# Editing a minibinder against a bacterial isochorismatase family protein

The target is a bacterial protein of the isochorismatase family, possibly a single domain of it: MTYTQEELTAVEAGHVLIAGAQTDFCVRSTLHGALVRGYDVTLVSDAHTTEDLTKWGAPLPEQVIAHANLYWDNQTAPGRTAAAVATEDIAFT

The starting design is a 72-residue minibinder: DVVEDMLKRLLEMLNDGEEEEEEESDTEEEIKKVLRKILKLLKKVPDSPKKVFFFFFYDDGHLQYVFVIVVE

Co-folded model of the target and the binder:
Amino acid sequence: MTYTQEELTAVEAGHVLIAGAQTDFCVRSTLHGALVRGYDVTLVSDAHTTEDLTKWGAPLPEQVIAHANLYWDNQTAPGRTAAAVATEDIAFT
Amino acid sequence: DVVEDMLKRLLEMLNDGEEEEEEESDTEEEIKKVLRKILKLLKKVPDSPKKVFFFFFYDDGHLQYVFVIVVE
């Protein structure tokens, strides 16, 4: 269960930046939870990572990270923005 | 500032947690890289972010953590 969805609930949603680990677990759940709540959601493309889970069938960590960035940068929703953006390219203007 | 101090403490805890040198060098270094990127991001904000959320827990022995920065 993700507590971030409850804490991010707002009548008029803004923009959130998301970073952390593991890329395909908590980070992924939070991305979708924020998007469902109406936020514009930016994944910080160089600030999430995963352990090596290949023995459980996962791709190599660098492949998991790259795939998540590709996936999120191409995520669409009506009236909302999903993008993967590197730390140095993020601006708060 | 409070979040920045928490990140610094977390980085220090990761440095103290070396059990195996080989195991420590790969996994913990990646976590440290992510935390340093988050610290750099937080310093780019002219004022404090409106809301910064940090969630941290273990799931089946794997460290999970998420930073959510709300930019209205």

The binder meets the site in two ways. Its second strand runs alongside the target's H15 to Q22, making backbone hydrogen bonds. Its second helix lies across the target's D46 to T49 loop and reaches a patch formed by target L17, V44, T87, I90 and F92. All structures and outcomes here are computed, and none has been confirmed by experiment. Edits always refer to the binder, and each mutant is built on the current lead, initially the starting design.

1. V45F+F53N+Y65Q. The binder's V45 touches target F92, F53 has no steady contact, and Y65 rests against target G20 and A21. In this binder, the edits are predicted to reduce binding. F45 adds target I90 and N53 meets target E7. Q65 keeps the backbone hydrogen bond to target A21 but loses the ring's contacts, a plausible cost, since glutamine offers no broad, flat face to cover those small residues.

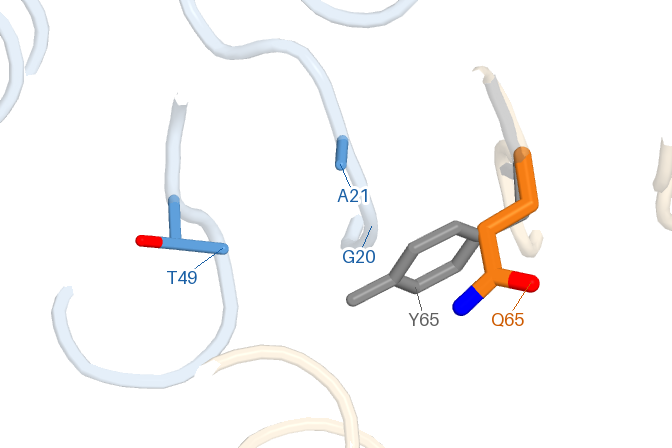
Y65Q beside target G20, A21 and T49, with the old side chain gray, the new one orange and target residues blue. Only one of the repeated predictions is pictured each time, with dashes for its possible hydrogen bonds; the text counts only contacts that most of the models share.

2. K37Q+L41N+I69G. K37 forms a salt bridge with target D46, L41 sits among target L17, V44, T87 and I90, and I69 lies against target L17. According to the structural model, these edits sharply decrease binding. No reliable bound arrangement emerges, so new contacts cannot be read. Losing two hydrophobic side chains around target L17 probably hurts, and glycine may also loosen the strand.

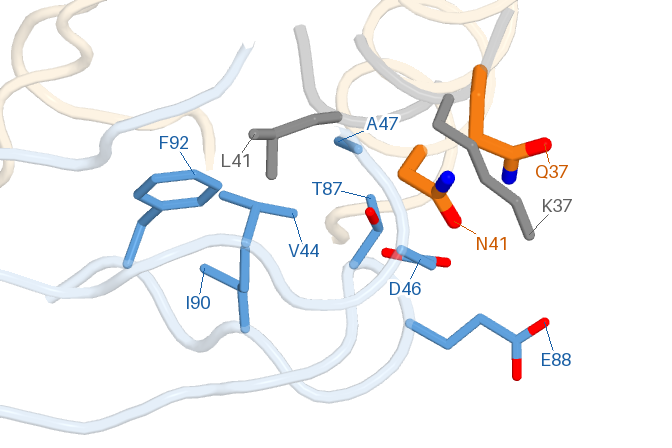
L41N and K37Q with target V44, D46, A47, T87, E88, I90 and F92.

3. V34F+L63I. V34 nestles against target A47, H48 and T49, while L63 has a backbone hydrogen bond to target Q22. On this prediction, the pair would make binding weaker. F34 leaves the loop for target A19 and G20, and I63 loses the hydrogen bond. The ring may be an awkward fit for valine's space, though either edit could be responsible.

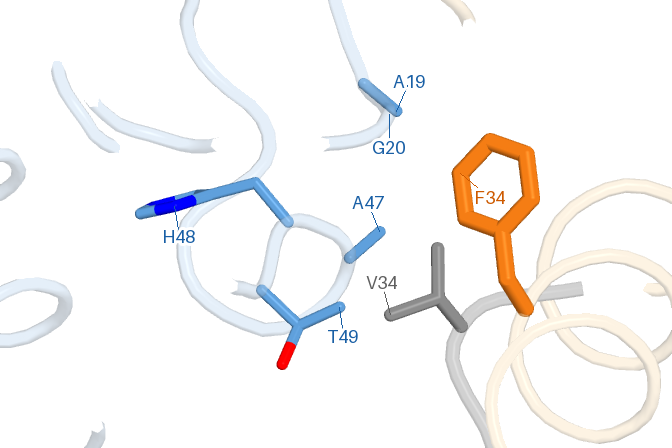
V34F with target A19, G20, A47, H48 and T49.

4. V34I+F55Y+Y65F. V34 touches the target's A47 to T49, F55 has no steady partner, and Y65 covers target G20 and A21. All told, this variant is expected to bind about as well as the current lead, which stays. I34 keeps the loop and adds target G20, Y55 remains free, and F65 preserves tyrosine's contacts. The hydroxyl at 65 therefore looks dispensable.

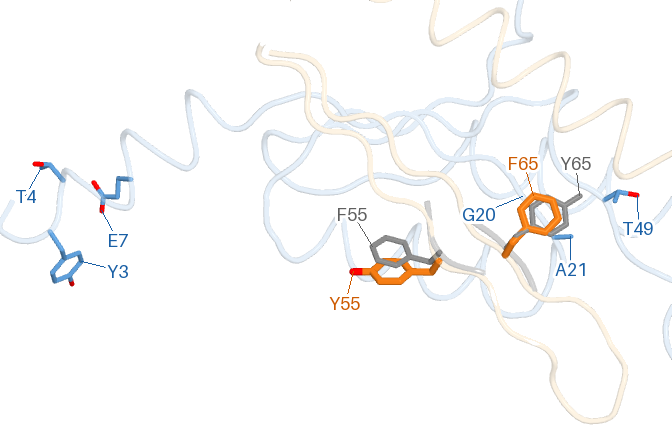
Y65F and F55Y with target Y3, T4, E7, G20, A21 and T49.

5. K37V+F57Y. K37 pairs with target D46 and touches target A47, and F57 leans on target C26. The binder bearing these edits is predicted to engage the target about as tightly as the current lead, and they are not kept. V37 touches target D46, A47 and T87, while Y57 only grazes target C26. The salt bridge seems replaceable, perhaps because nonpolar contact compensates.

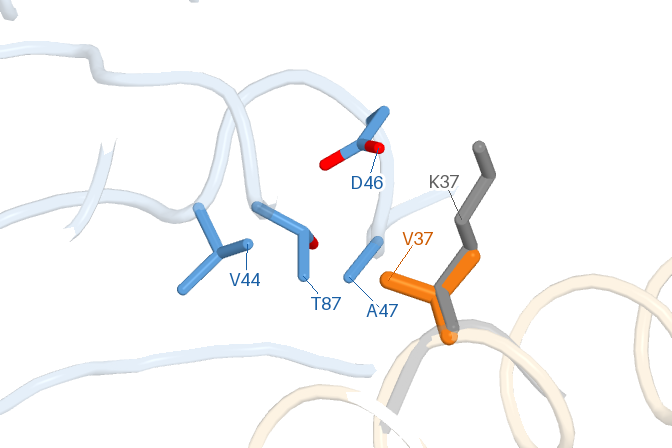
K37V with target V44, D46, A47 and T87.

6. L41Y+F55L+L63I. L41 occupies the patch of target L17, V44, T87 and I90, F55 has no steady contact, and L63's backbone bonds to target Q22. Here the edits reduce modelled binding. I63 keeps its bond this time, but Y41 retains only target T87, and the binder's K44 loses hydrogen bonds to target T87 and I90. Tyrosine is probably too bulky for leucine's place.

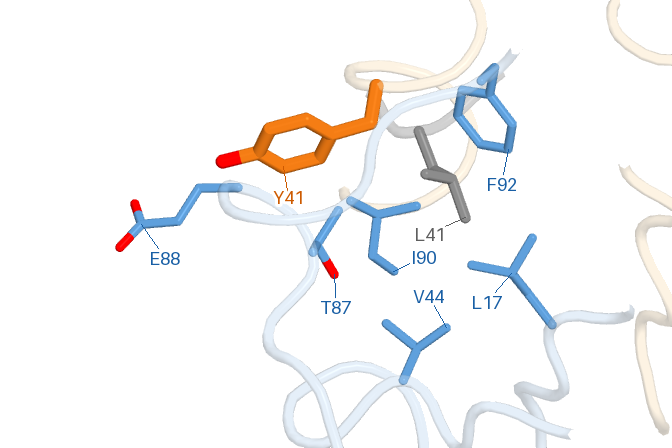
L41Y with target L17, V44, T87, E88, I90 and F92.

7. E30P+Y65Q+V71S. The binder's E30 brushes target T49, Y65 covers target G20 and A21, and V71 touches target H15, L17 and F92. According to the model, the combination decreases binding. P30 settles against target T49. Q65 and S71 keep their backbone bonds, but Q65 again loses the ring's contacts and S71's side chain retains only target F92. Strand pairing apparently needs side-chain support.

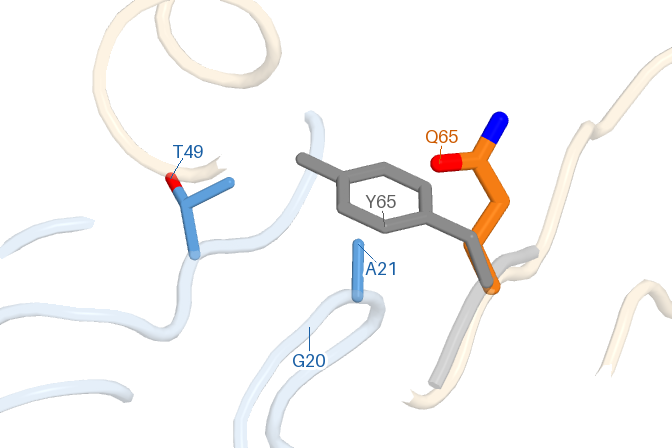
Y65Q with target G20, A21 and T49.

8. L35V+Y65F+V68I. L35 has no steady target contact, Y65 lies over target G20 and A21, and V68 touches target V16. On this prediction, the edits would make binding stronger, and the mutant becomes the current lead. F65 keeps the ring's contacts, V35 stays off the target, and I68 reaches target T30 as well as V16. Isoleucine's extra carbon may fill a gap, though no mutant isolates it.

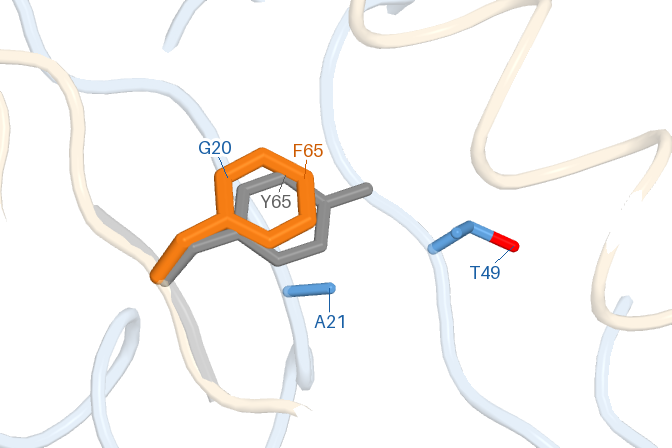
Y65F with target G20, A21 and T49.

9. L63F+I69T. L63's backbone bonds to target Q22, and I69 pairs with target L17 while touching both L17 and F92. Overall, the variant is predicted to bind much as the current lead does, and it is set aside. Both replacements preserve those interactions. Threonine, branched like isoleucine and comfortable in strands, seems an adequate substitute at 69.

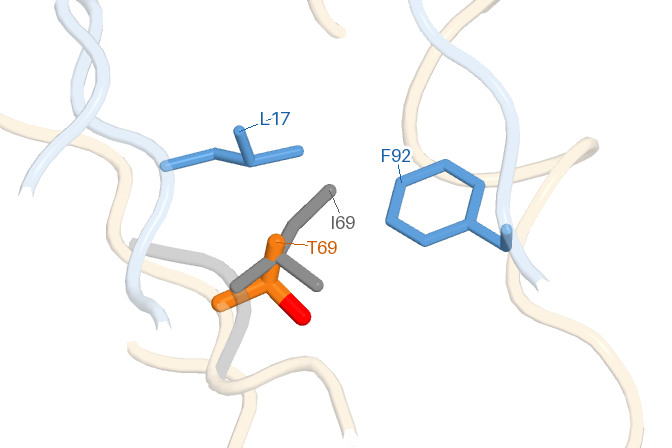
I69T with target L17 and F92.

10. V34I+K37D+F65L. V34 touches target G20 and the A47 to T49 loop, K37 pairs with target D46, and F65 covers target G20 and A21. This binder is expected to engage the target less tightly than the current lead. I34 holds the same contacts, but D37 puts a negative charge beside target D46, and L65 keeps only its backbone bond. Repulsion and the missing ring are both plausible causes.

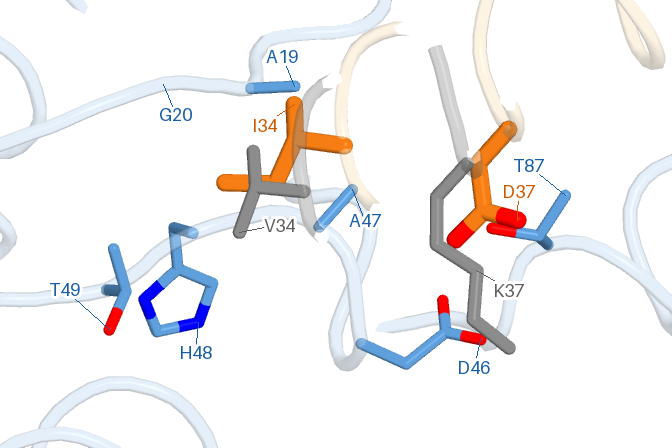
V34I and K37D with target A19, G20, D46, A47, H48, T49 and T87.

11. F65T+V66F+I68Q. F65 covers target G20 and A21, V66 touches target C26 and T30, and I68 touches target V16 and T30. In this binder, the edits greatly reduce predicted binding. The binder shifts position, T65 has no steady contact, and F66 and Q68 meet target Y3 instead. Changing size and polarity on both faces of the strand likely spoils its fit.

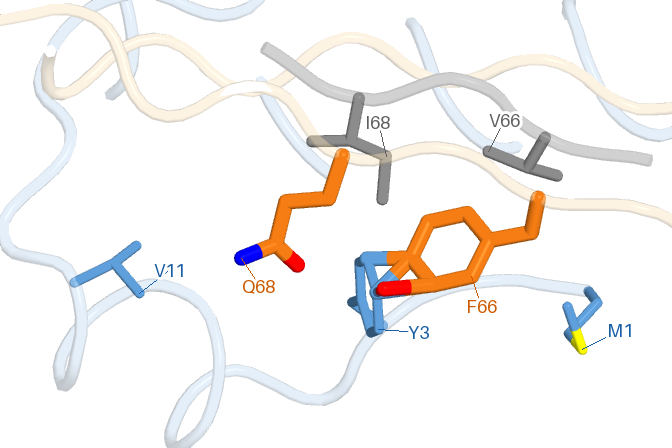
V66F and I68Q with target M1, Y3 and V11, the old binder superimposed on the new pose.

12. V34F+Q64F+V66Y. V34 touches target G20 and A47 to T49, Q64 hydrogen-bonds to the backbone of target Q22, and V66 meets target C26 and T30. According to the structural model, these edits decrease binding substantially. The rings keep the old neighbors and F64 adds target F25, but the hydrogen bond from 64 disappears, as do binder contacts with target A19 and E51. Crowding is possible, though the contacts don't explain so large a drop.

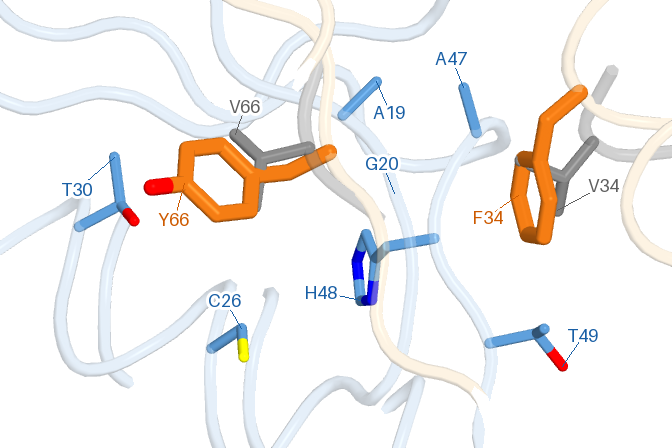
V34F and V66Y with target A19, G20, C26, T30, A47, H48 and T49.

13. F53W+F67M. F53 has no steady contact, and F67 pairs with target A19 through its backbone. On this prediction, binding would be essentially no different, so the current lead stays. W53 finds no lasting partner and M67 keeps the hydrogen bond. Position 67 seems to contribute mainly through its main chain.

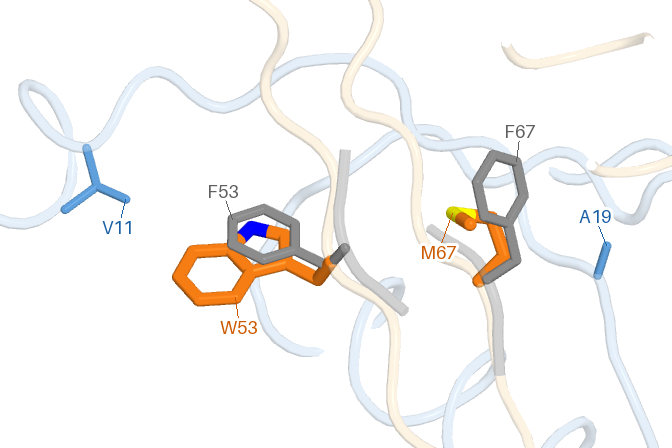
F67M and F53W with target V11 and A19.

14. T27Y+V45M+H62V. The binder's T27 touches target E51, V45 touches target F92, and H62 hydrogen-bonds to target E51. All told, this variant is predicted to bind more strongly, and it becomes the current lead. Y27 spreads across target A21, Q22, T49, T50 and E51. M45 stays on target F92, and V62 touches target E51 without the hydrogen bond. Tyrosine bridging two target loops is the likeliest gain, although it is not tested alone.

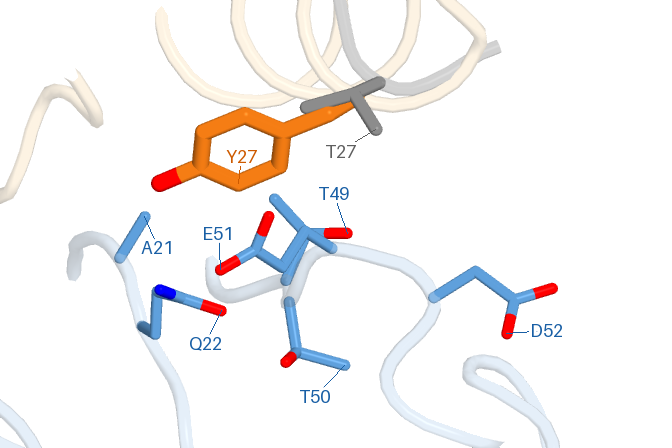
T27Y with target A21, Q22, T49, T50, E51 and D52.

15. F53Q+F56W. Neither phenylalanine, both in the binder's first strand, has a steady target contact. The binder bearing these edits engages the target, in the model, about as tightly as the current lead, which is retained. Q53 and W56 also stay clear of the target, which probably explains the tolerance.

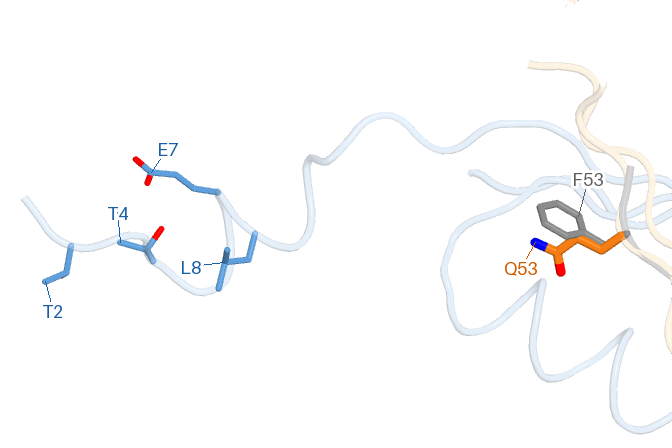
F53Q with target T2, T4, E7 and L8.

16. E18K+F54Y. The binder's E18, in its first helix, and F54, in its first strand, both lack steady target contacts. In this binder, the pair boosts predicted binding and becomes the current lead. Neither new residue holds a contact either. Elsewhere, V34 picks up target G20, K37 target T87, and V66 target V27. The effect may be indirect, as the contacts do not establish a cause.

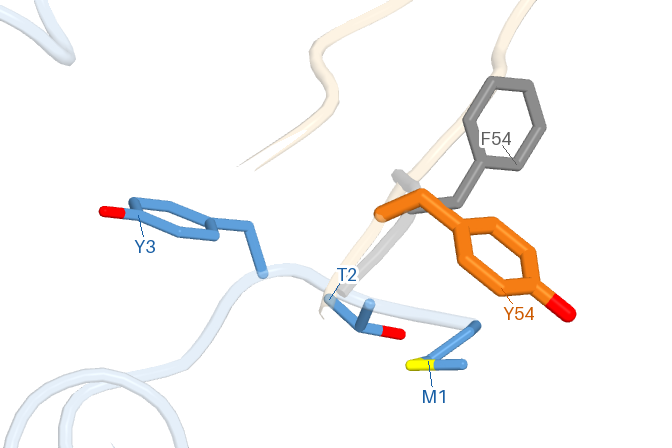
F54Y with target M1, T2 and Y3.

17. Y54I+V70P. Y54 has no steady partner, and V70 only skims target H15 and V16. According to the model, the edits decrease binding steeply. Neither replacement has a steady contact, and K37 and V66 lose their newly gained ones. Proline restricts the backbone and lacks an amide hydrogen, so it may distort the strand between I69 and V71, both of which pair with the target.

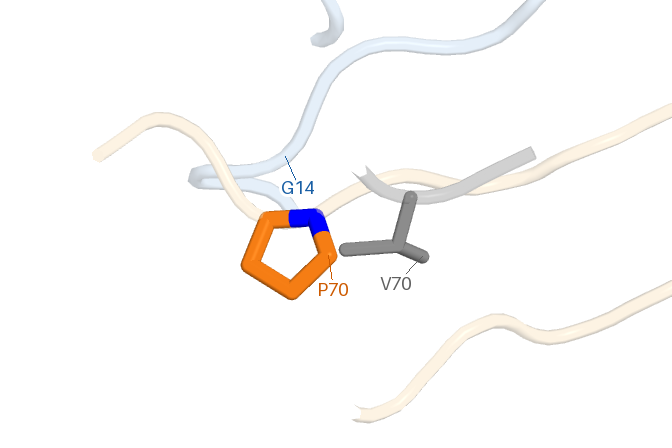
V70P with target G14, the old binder superimposed on the new pose.

18. K44R+F53E+V70P. The binder's K44 hydrogen-bonds to the backbone of target T87, E88 and I90, F53 has no steady contact, and V70 skims target H15 and V16. On this prediction, the edits would make binding far weaker. The binder shifts, R44 loses the bond to target E88, E53 remains free, and P70 grazes target E12 to G14. Proline, shared with mutant 17, is the main suspect.

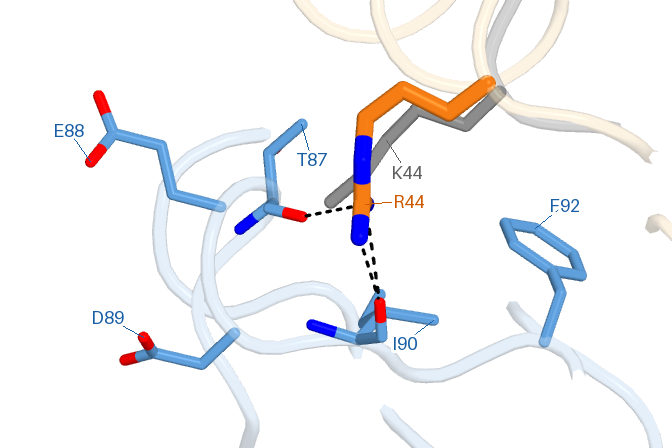
K44R with target T87, E88, D89, I90 and F92.

The best design overall is mutant 16, carrying E18K+T27Y+L35V+V45M+F54Y+H62V+Y65F+V68I. It has a confidently modelled interface and is predicted to bind far better than the start: DVVEDMLKRLLEMLNDGKEEEEEESDYEEEIKKVVRKILKLLKKMPDSPKKVFYFFFYDDGVLQFVFIIVVE

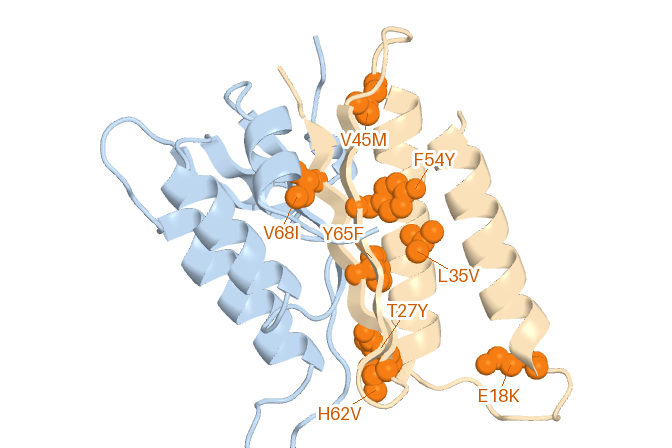
The whole final complex, with the target pale blue, the binder pale orange and side chains that differ from the start as orange spheres.

So what does this target want? The predictions favor an unbroken binder strand whose positions 65, 67, 69 and 71 pair with the backbone of target A21, A19, L17 and H15. They favor an aromatic ring at 65 over target G20 and A21, and branched hydrophobic residues at 66, 68 and 71. Positions 67 and 69 are more forgiving, accepting methionine and threonine respectively.

Along the binder's helix, they favor tyrosine at 27 between the target's loops, valine or isoleucine at 34, leucine in the hydrophobic patch at 41, and lysine at 44 to bond with the backbone of target T87, E88 and I90. Position 37 takes lysine or valine.

Because the edits came in groups, individual blame remains an inference. Still, the predictions argue against proline at 70, a negative charge at 37 beside target D46, bulky rings at 34, 41 or 66, losing the ring at 65, and stripping side-chain contact from around target L17.